Nanobody substitutions against a YdaS family helix-turn-helix protein

The target, a YdaS family helix-turn-helix protein from Variovorax paradoxus: MEHRNELTPRAALDRAIDAAGGKTSLMRKLNERGHEVNSHNTISQWQINGTPEKYCPDIEDLTGVRCELLSPKTNWSVLRGPKRRNRQQQVA

The starting nanobody, numbered sequentially along the chain: QVQLVESGGGLVQPGGSLRLSCAASGITISDNSVGWYRQAPGKQRELVARSYLHFGDKYADSVKGRFTISRDNDKSTVYLQMNSLKPEDTAVYYCNINIRFPELGISIESWGQGTQVTVSS

This is the structural model for those sequences.
């Protein structure tokens, strides 16, 4: 018998759903950020098929659940940047 | 108690510019993602721009190249520079901060009261 401590992508998404306050709340919050998630069935498909990479940064921002857990096949190290610093002045 | 207060809205002619400010109190913004949204009458509130901690800035397609989000963490202030304004940009503009509480496993979004931007010839 094996014991695992790692989150699967399904378990990571389930944790994100809970942190957002449920599927309806996650949908609304994602749509406010410019996504088009129109039904619970869409999120249910992600639970089966994996979270599409385009939603992962906003799910992480909303919930703290890391993109690497949600979509491990995506090369997130290329897509992330350094922590943002303030820029008041215009360089160009 | 977290408060966000927007300022800098007003009436401007097409092609003009405005700079919106959002002063945050009760929180520092350095560890929080922050953004600007807008709502025109009869429409849903929509993202205009968001500054993430770990990803590049995001802009609505309709404002790319014209608007710039920035922040001054020392002043706990978020800015939106709006250039080449169009009548379609007319809306109430809101700032938003997403505050995570990892020990509780939740996040809370905080919204300002909004500032009106009117672009009219």
């Amino acid at each position: 018998m094996e014991h695992r401590n790692e989150l699967t992508p399904r378990a990571a998404l389930d944790r994100a759903i809970d942190a957002a306050g449920g599927k309806t709340s996650l949908m609304r919050k994602l749509n406010e950020r410019g996504h088009e998630v129109n039904s619970h069935n869409t999120i249910s498909q992600w639970q089966i098929n994996g979270t599409p990479e385009k939603y992962c940064p906003d799910i992480e921002d909303l919930t703290g659940v890391r993109c690497e857990l949600l979509s491990p096949k995506t090369n997130w190290s290329v897509l992330r940047g350094p922590k943002r610093r303030n820029r008041q002045q215009q360089v160009a | 108690q977290v408060q966000l207060v927007e300022s800098g809205g007003g009436l401007v002619q097409p092609g003009g510019s405005l700079r919106l400010s959002c002063a945050a109190s009760g929180i520092t913004i350095s560890d929080n993602s922050v953004g600007w949204y807008r709502q025109a009458p009869g429409k849903q509130r929509e993202l205009v721009a968001r500054s993430y901690l770990h990803f590049g800035d995001k802009y609505a397609d309709s404002v790319k190249g014209r608007f710039t989000i920035s922040r001054d963490n020392d002043k706990s202030t978020v800015y939106l520079q709006m250039n080449s304004l169009k009548p379609e940009d007319t809306a109430v503009y809101y700032c938003n901060i997403n505050i995570r509480f990892p020990e509780l496993g939740i996040s809370i979004e905080s919204w300002g009261q909004g500032t009106q931007v009117t672009v009219s010839s």

All structures and binding effects here are model predictions, not experimental findings.

The first mutant is S33R/R100N. The binder's Ser33, in CDR1, hydrogen bonds to target Asp61, and its Arg100, in CDR3, rests against target Gly64. The pair is predicted to impair binding severely. No reliable pose emerges, so the damage cannot be traced to either substitution.

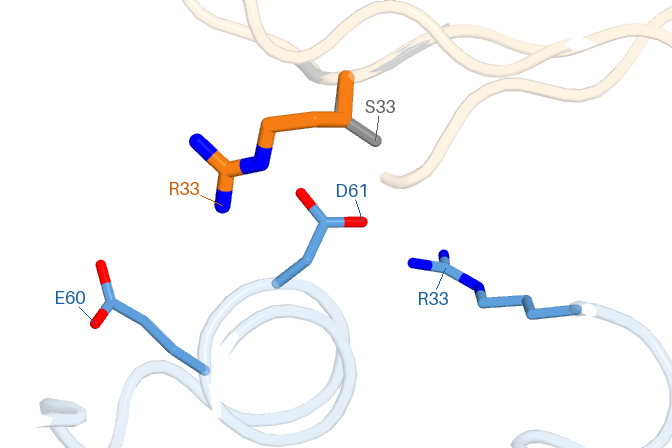
S33R overlaid on the parent's pose near target Arg33, Glu60 and Asp61, with the old side chain gray, the new one orange and target residues blue. Dashes in these pictures mark polar contacts in a single prediction; the text follows the consensus of the predictions, so the two can differ.

S33R/R50A changes Ser33 together with CDR2's Arg50, which forms a salt bridge with target Asp61 but lies against the like-charged target Arg33. The result is a large predicted loss. The binder's new arginine pairs with target Asp58 yet also sits against target Arg33, while Ala50 makes no lasting contact. The pose moves, and framework residues Tyr37, Arg45 and Leu47 lose hold of target Glu32, probably at a cost.

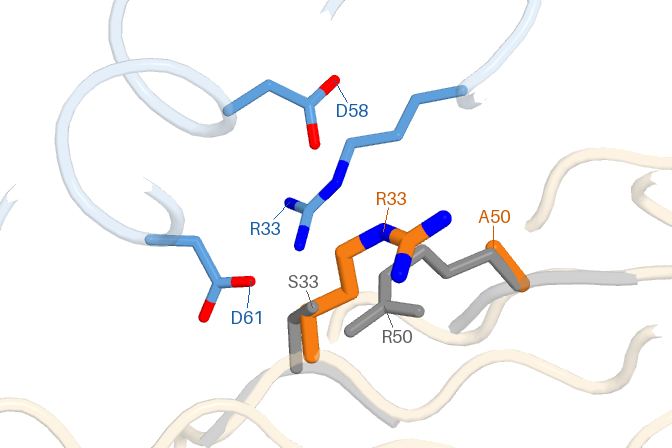
S33R/R50A with target Arg33, Asp58 and Asp61, the parent overlaid on the new pose.

R50Q changes only that arginine between target Arg33 and Asp61. It is predicted to improve binding and becomes the parent. Gln50 hydrogen bonds to Asp61, and binder Arg100 gains contacts with target Glu60 and Thr63. Relief of charge repulsion likely outweighs the lost salt bridges, both Arg50's and one from binder Glu109 to target Arg33.

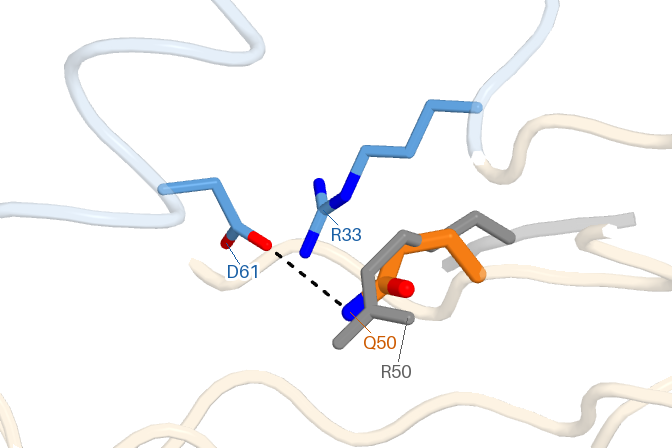
R50Q with target Arg33 and Asp61.

Q50M replaces the glutamine now bonded to target Asp61. This gives a predicted loss, and Gln50 stays. Methionine leans on target Arg33 without that hydrogen bond, suggesting that this charged patch prefers a polar neighbor to a greasy one.

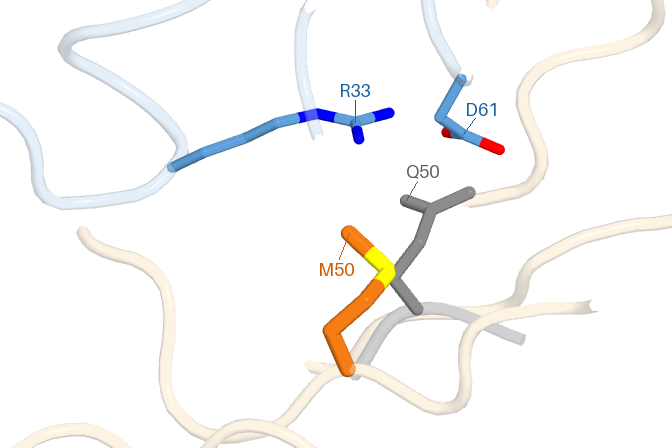
Q50M with target Arg33 and Asp61.

In F55S/G105F, CDR2's Phe55 starts out nestled among target Pro57, Cys67, Trp76, Leu79 and Arg80, while CDR3's Gly105 grazes target Asp18 and Ala19. Predicted binding falls sharply. Ser55 only brushes Leu79, Phe105 meets target Arg15, and the pose shifts. Emptying a largely hydrophobic pocket is a plausible cause, though G105F may contribute.

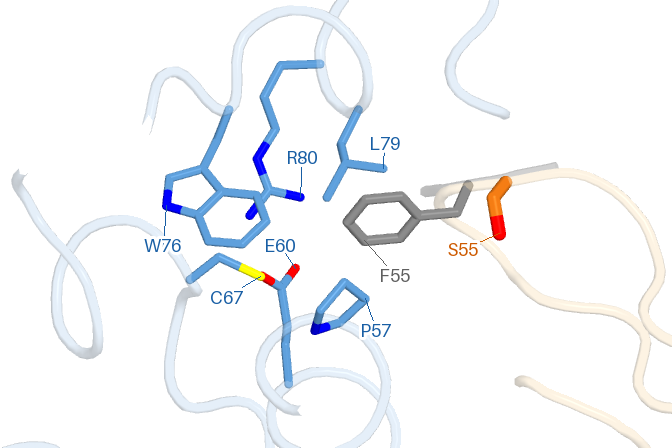
F55S with target Pro57, Cys67, Trp76, Leu79 and Arg80.

Next is Y52R/R100Y. CDR2's Tyr52 hydrogen bonds to target Asp58 and lies against Asp61, and binder Arg100 runs along target Glu60 to Gly64. Predicted binding is about unchanged, so the parent stays. Arg52 forms a salt bridge with Asp58, but Tyr100 lacks the arginine's bonds to the target backbone, and Gln50 loses its bond to Asp61. These effects may cancel.

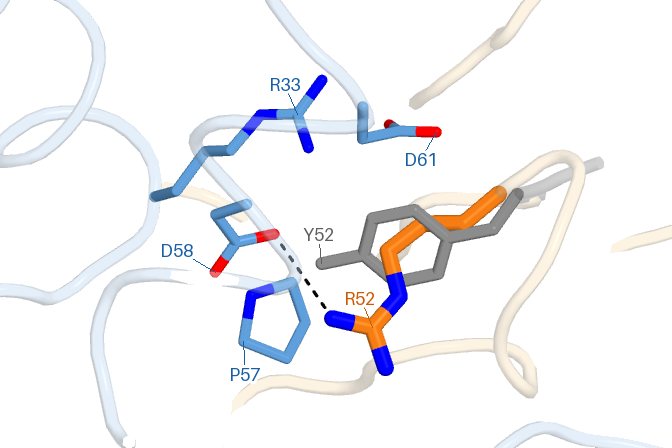
Y52R with target Arg33, Pro57, Asp58 and Asp61.

G56P/S107A alters CDR2's Gly56, which has no stable contact, and CDR3's Ser107, which bonds to the backbones of target Ala19 and Leu62. A predicted gain makes this the new parent. Ala107 keeps the backbone bond to Ala19 and now packs against it, while Pro56 lightly touches target Leu79, Arg80 and Arg84. Proline may stiffen the loop carrying Phe55, and alanine may suit its nonpolar neighbor, but neither is tested alone.

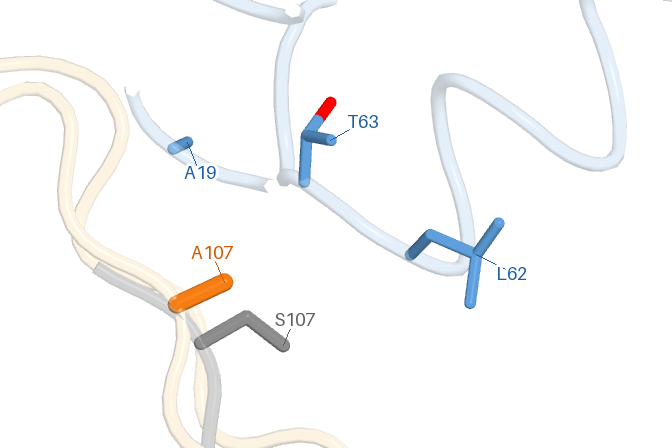
S107A with target Ala19, Leu62 and Thr63.

K58S/E109Q replaces two charged binder residues. Lys58 pairs with target Asp58 and bonds to the backbone of target Arg33, and Glu109 pairs with target Lys29. There is little predicted change, and the mutant is not kept. Ser58 loses contact, Gln109 only skims target Lys29 and Leu62, and the pose shifts. The contacts do not explain why losing two salt bridges costs so little.

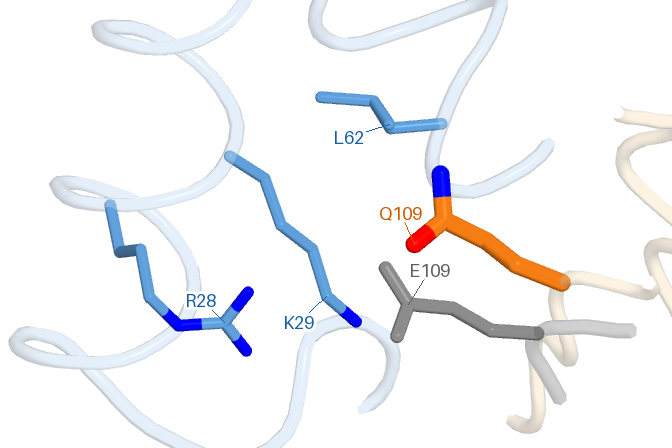
E109Q with target Arg28, Lys29 and Leu62.

F55Q/D57E changes the pocket phenylalanine and binder Asp57, which forms a salt bridge with target Arg84. It is predicted to impair binding greatly. In the shifted pose, Gln55 just reaches target Pro57, Glu57 has no steady partner, and Ala107 loses its bond to target Ala19. A polar amide is probably a poor replacement for the ring, although the lost salt bridge could matter too.

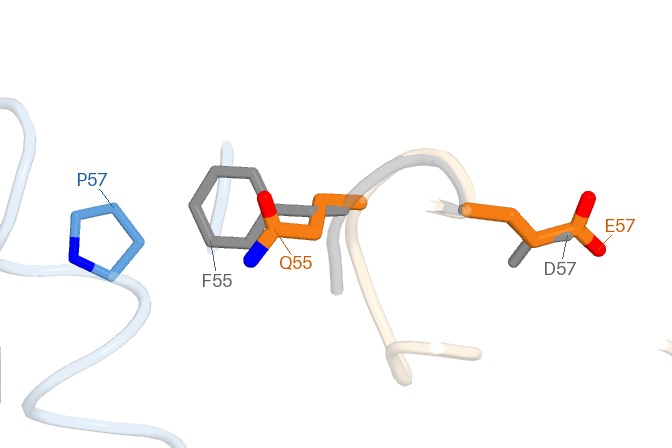
F55Q/D57E with target Pro57, the parent overlaid on the new pose.

Y52R/L53R takes Tyr52, beside target Asp58 and Asp61, along with Leu53, which makes no regular contact. The prediction stays level, and the parent is retained. Arg52 again pairs with Asp58, and Arg53 bonds to Asp61 through its backbone, which needs no particular side chain. Losing Gln50's hydrogen bond and some CDR3 packing may offset these additions.

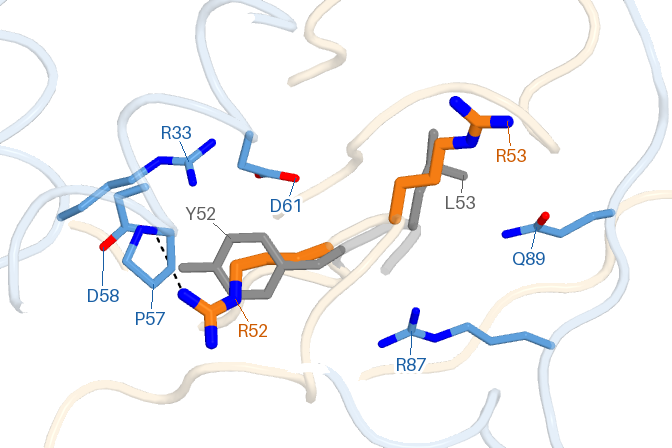
Y52R/L53R with target Arg33, Pro57, Asp58, Asp61 and Arg87.

Y52R/L104R/I108T/E109L combines the same tyrosine substitution with three in CDR3, where Leu104 and Ile108 have no steady contacts and Glu109 pairs with target Lys29. The set is predicted to improve binding and is carried forward. Arg52 bridges to target Asp58, Leu109 packs against Lys29, and Arg104 and Thr108 stay unengaged. Binder Leu53 gains a backbone bond to target Asp61, while Gln50 trades its Asp61 bond for packing on target Arg33. Since both earlier Y52R mutants were neutral, the CDR3 changes may matter, but no single substitution can take the credit.

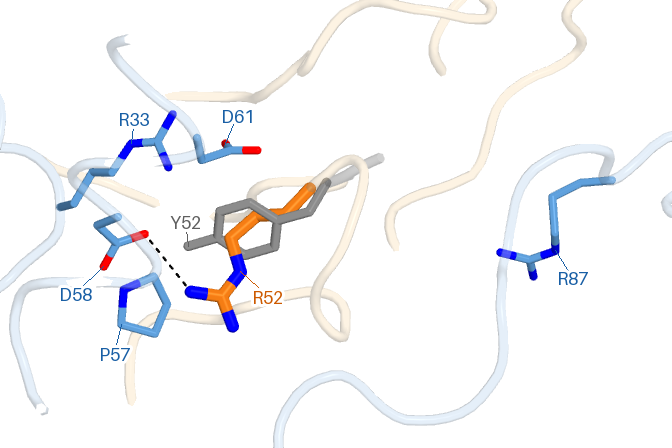
Y52R with target Arg33, Pro57, Asp58, Asp61 and Arg87.

S33H/Q50W replaces the binder's Ser33, still bonded to target Asp61, and Gln50, now against target Arg33. A large predicted loss follows. The model finds no dependable pose, perhaps because two rings crowd this part of the interface.

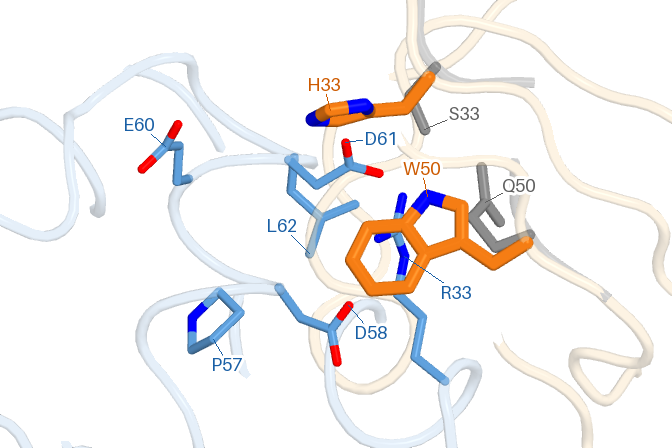
S33H/Q50W overlaid on the parent's pose near target Arg33, Asp58, Asp61 and Leu62.

F55A changes only the residue sitting among target Pro57, Cys67, Trp76, Leu79 and Arg80. It is predicted to impair binding. Ala55 makes just glancing contact with Pro57 and Leu79, and binder Pro56 settles against Leu79 without making up the difference. This isolates position 55 and suggests that filling the pocket matters.

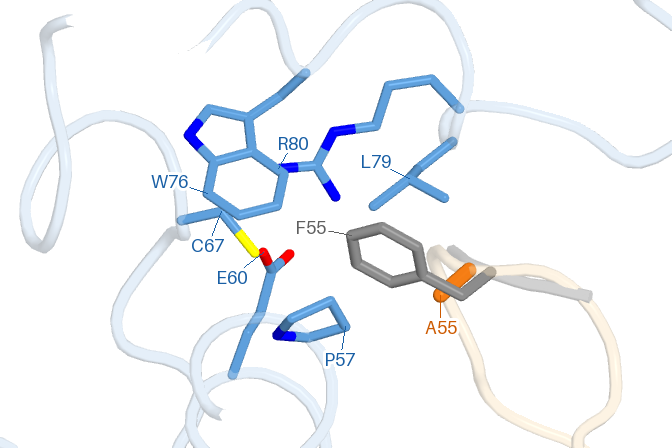
F55A with target Pro57, Cys67, Trp76, Leu79 and Arg80.

R52L/F55M/G105E/A107I alters Arg52 at target Asp58, Phe55 in its pocket, Gly105 near target Asp18, and Ala107 at target Ala19. The predicted loss is severe. With no credible pose, one can only suspect the lost salt bridge, poorer pocket filling, an acid near Asp18 or extra bulk at Ala19.

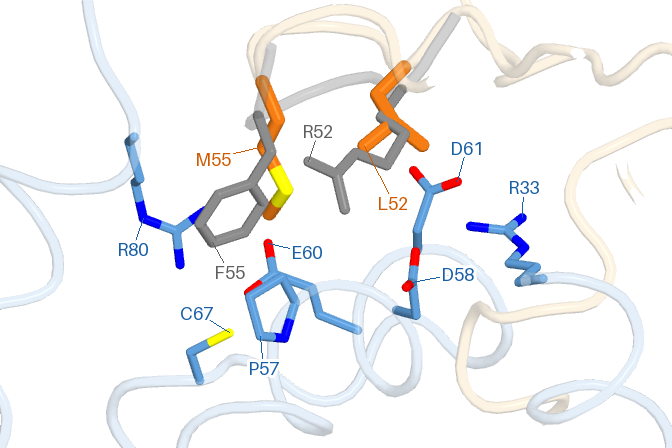
R52L and F55M overlaid on the parent's pose near target Pro57, Asp58, Asp61, Cys67 and Arg80.

In S33T/F55L/D57R/K58F, binder Ser33 starts bonded to target Asp61, Phe55 fills the pocket, Asp57 grazes target Arg87, and Lys58 holds target Asp58 and Arg33. Together they are predicted to impair binding heavily. The pose is too uncertain to interpret, so even the conservative-looking threonine and leucine cannot be judged individually.

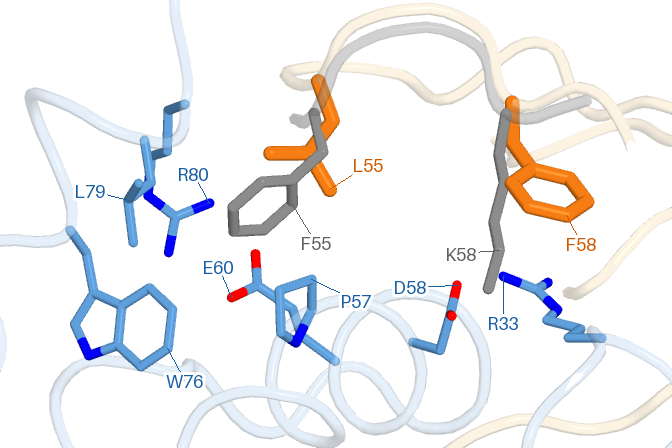
F55L and K58F overlaid on the parent's pose near target Arg33, Pro57, Asp58, Trp76 and Leu79.

S33Q/F55Q puts glutamine in place of both the serine bonded to target Asp61 and the pocket phenylalanine. This too is a large predicted loss. No trustworthy pose results, consistent with the other replacements at these positions faring poorly.

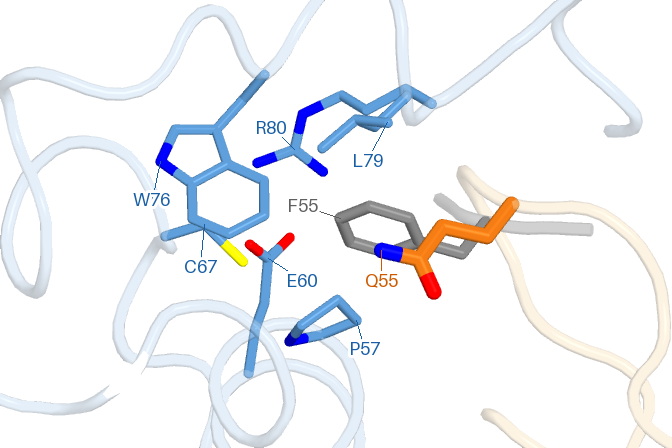
F55Q overlaid on the parent's pose near target Pro57, Cys67, Trp76, Leu79 and Arg80.

The best design overall carries R50Q/Y52R/G56P/L104R/S107A/I108T/E109L. It has a confidently modelled interface and a large predicted gain over the start.

Its sequence: QVQLVESGGGLVQPGGSLRLSCAASGITISDNSVGWYRQAPGKQRELVAQSRLHFPDKYADSVKGRFTISRDNDKSTVYLQMNSLKPEDTAVYYCNINIRFPERGIATLSWGQGTQVTVSS

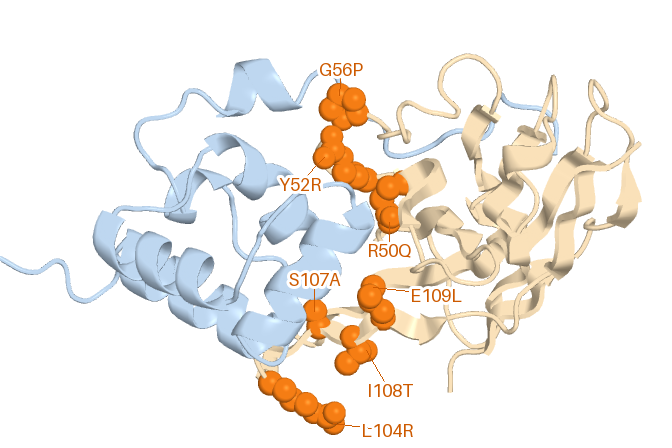
The final complex, with the target pale blue, the binder pale orange and side chains that differ from the start as orange spheres.

The predictions favor phenylalanine at binder position 55, filling the pocket of target Pro57, Cys67, Trp76, Leu79 and Arg80. Around target Asp61 and Arg33, they favor a small hydrogen-bonding serine at 33 and a neutral, polar glutamine at 50. Every mutant that replaced Ser33 fared far worse, though each had other substitutions. Tyrosine and arginine both suit position 52 beside target Asp58, and the best design also reaches that acid with Lys58.

In CDR3, the favored combination has a small Ala107 backbone-bonded to target Ala19, Leu109 against target Lys29, and Asn98 and Arg100 along target Asp61 to Gly64. It comes with Pro56 in CDR2 and keeps the framework contacts of Tyr37, Arg45 and Leu47 with target Glu32. The predictions argue against small or polar residues at 55, bulk at 33, and arginine or methionine at 50. They also give little reason to chase salt bridges, since several come and go without a matching change in predicted binding.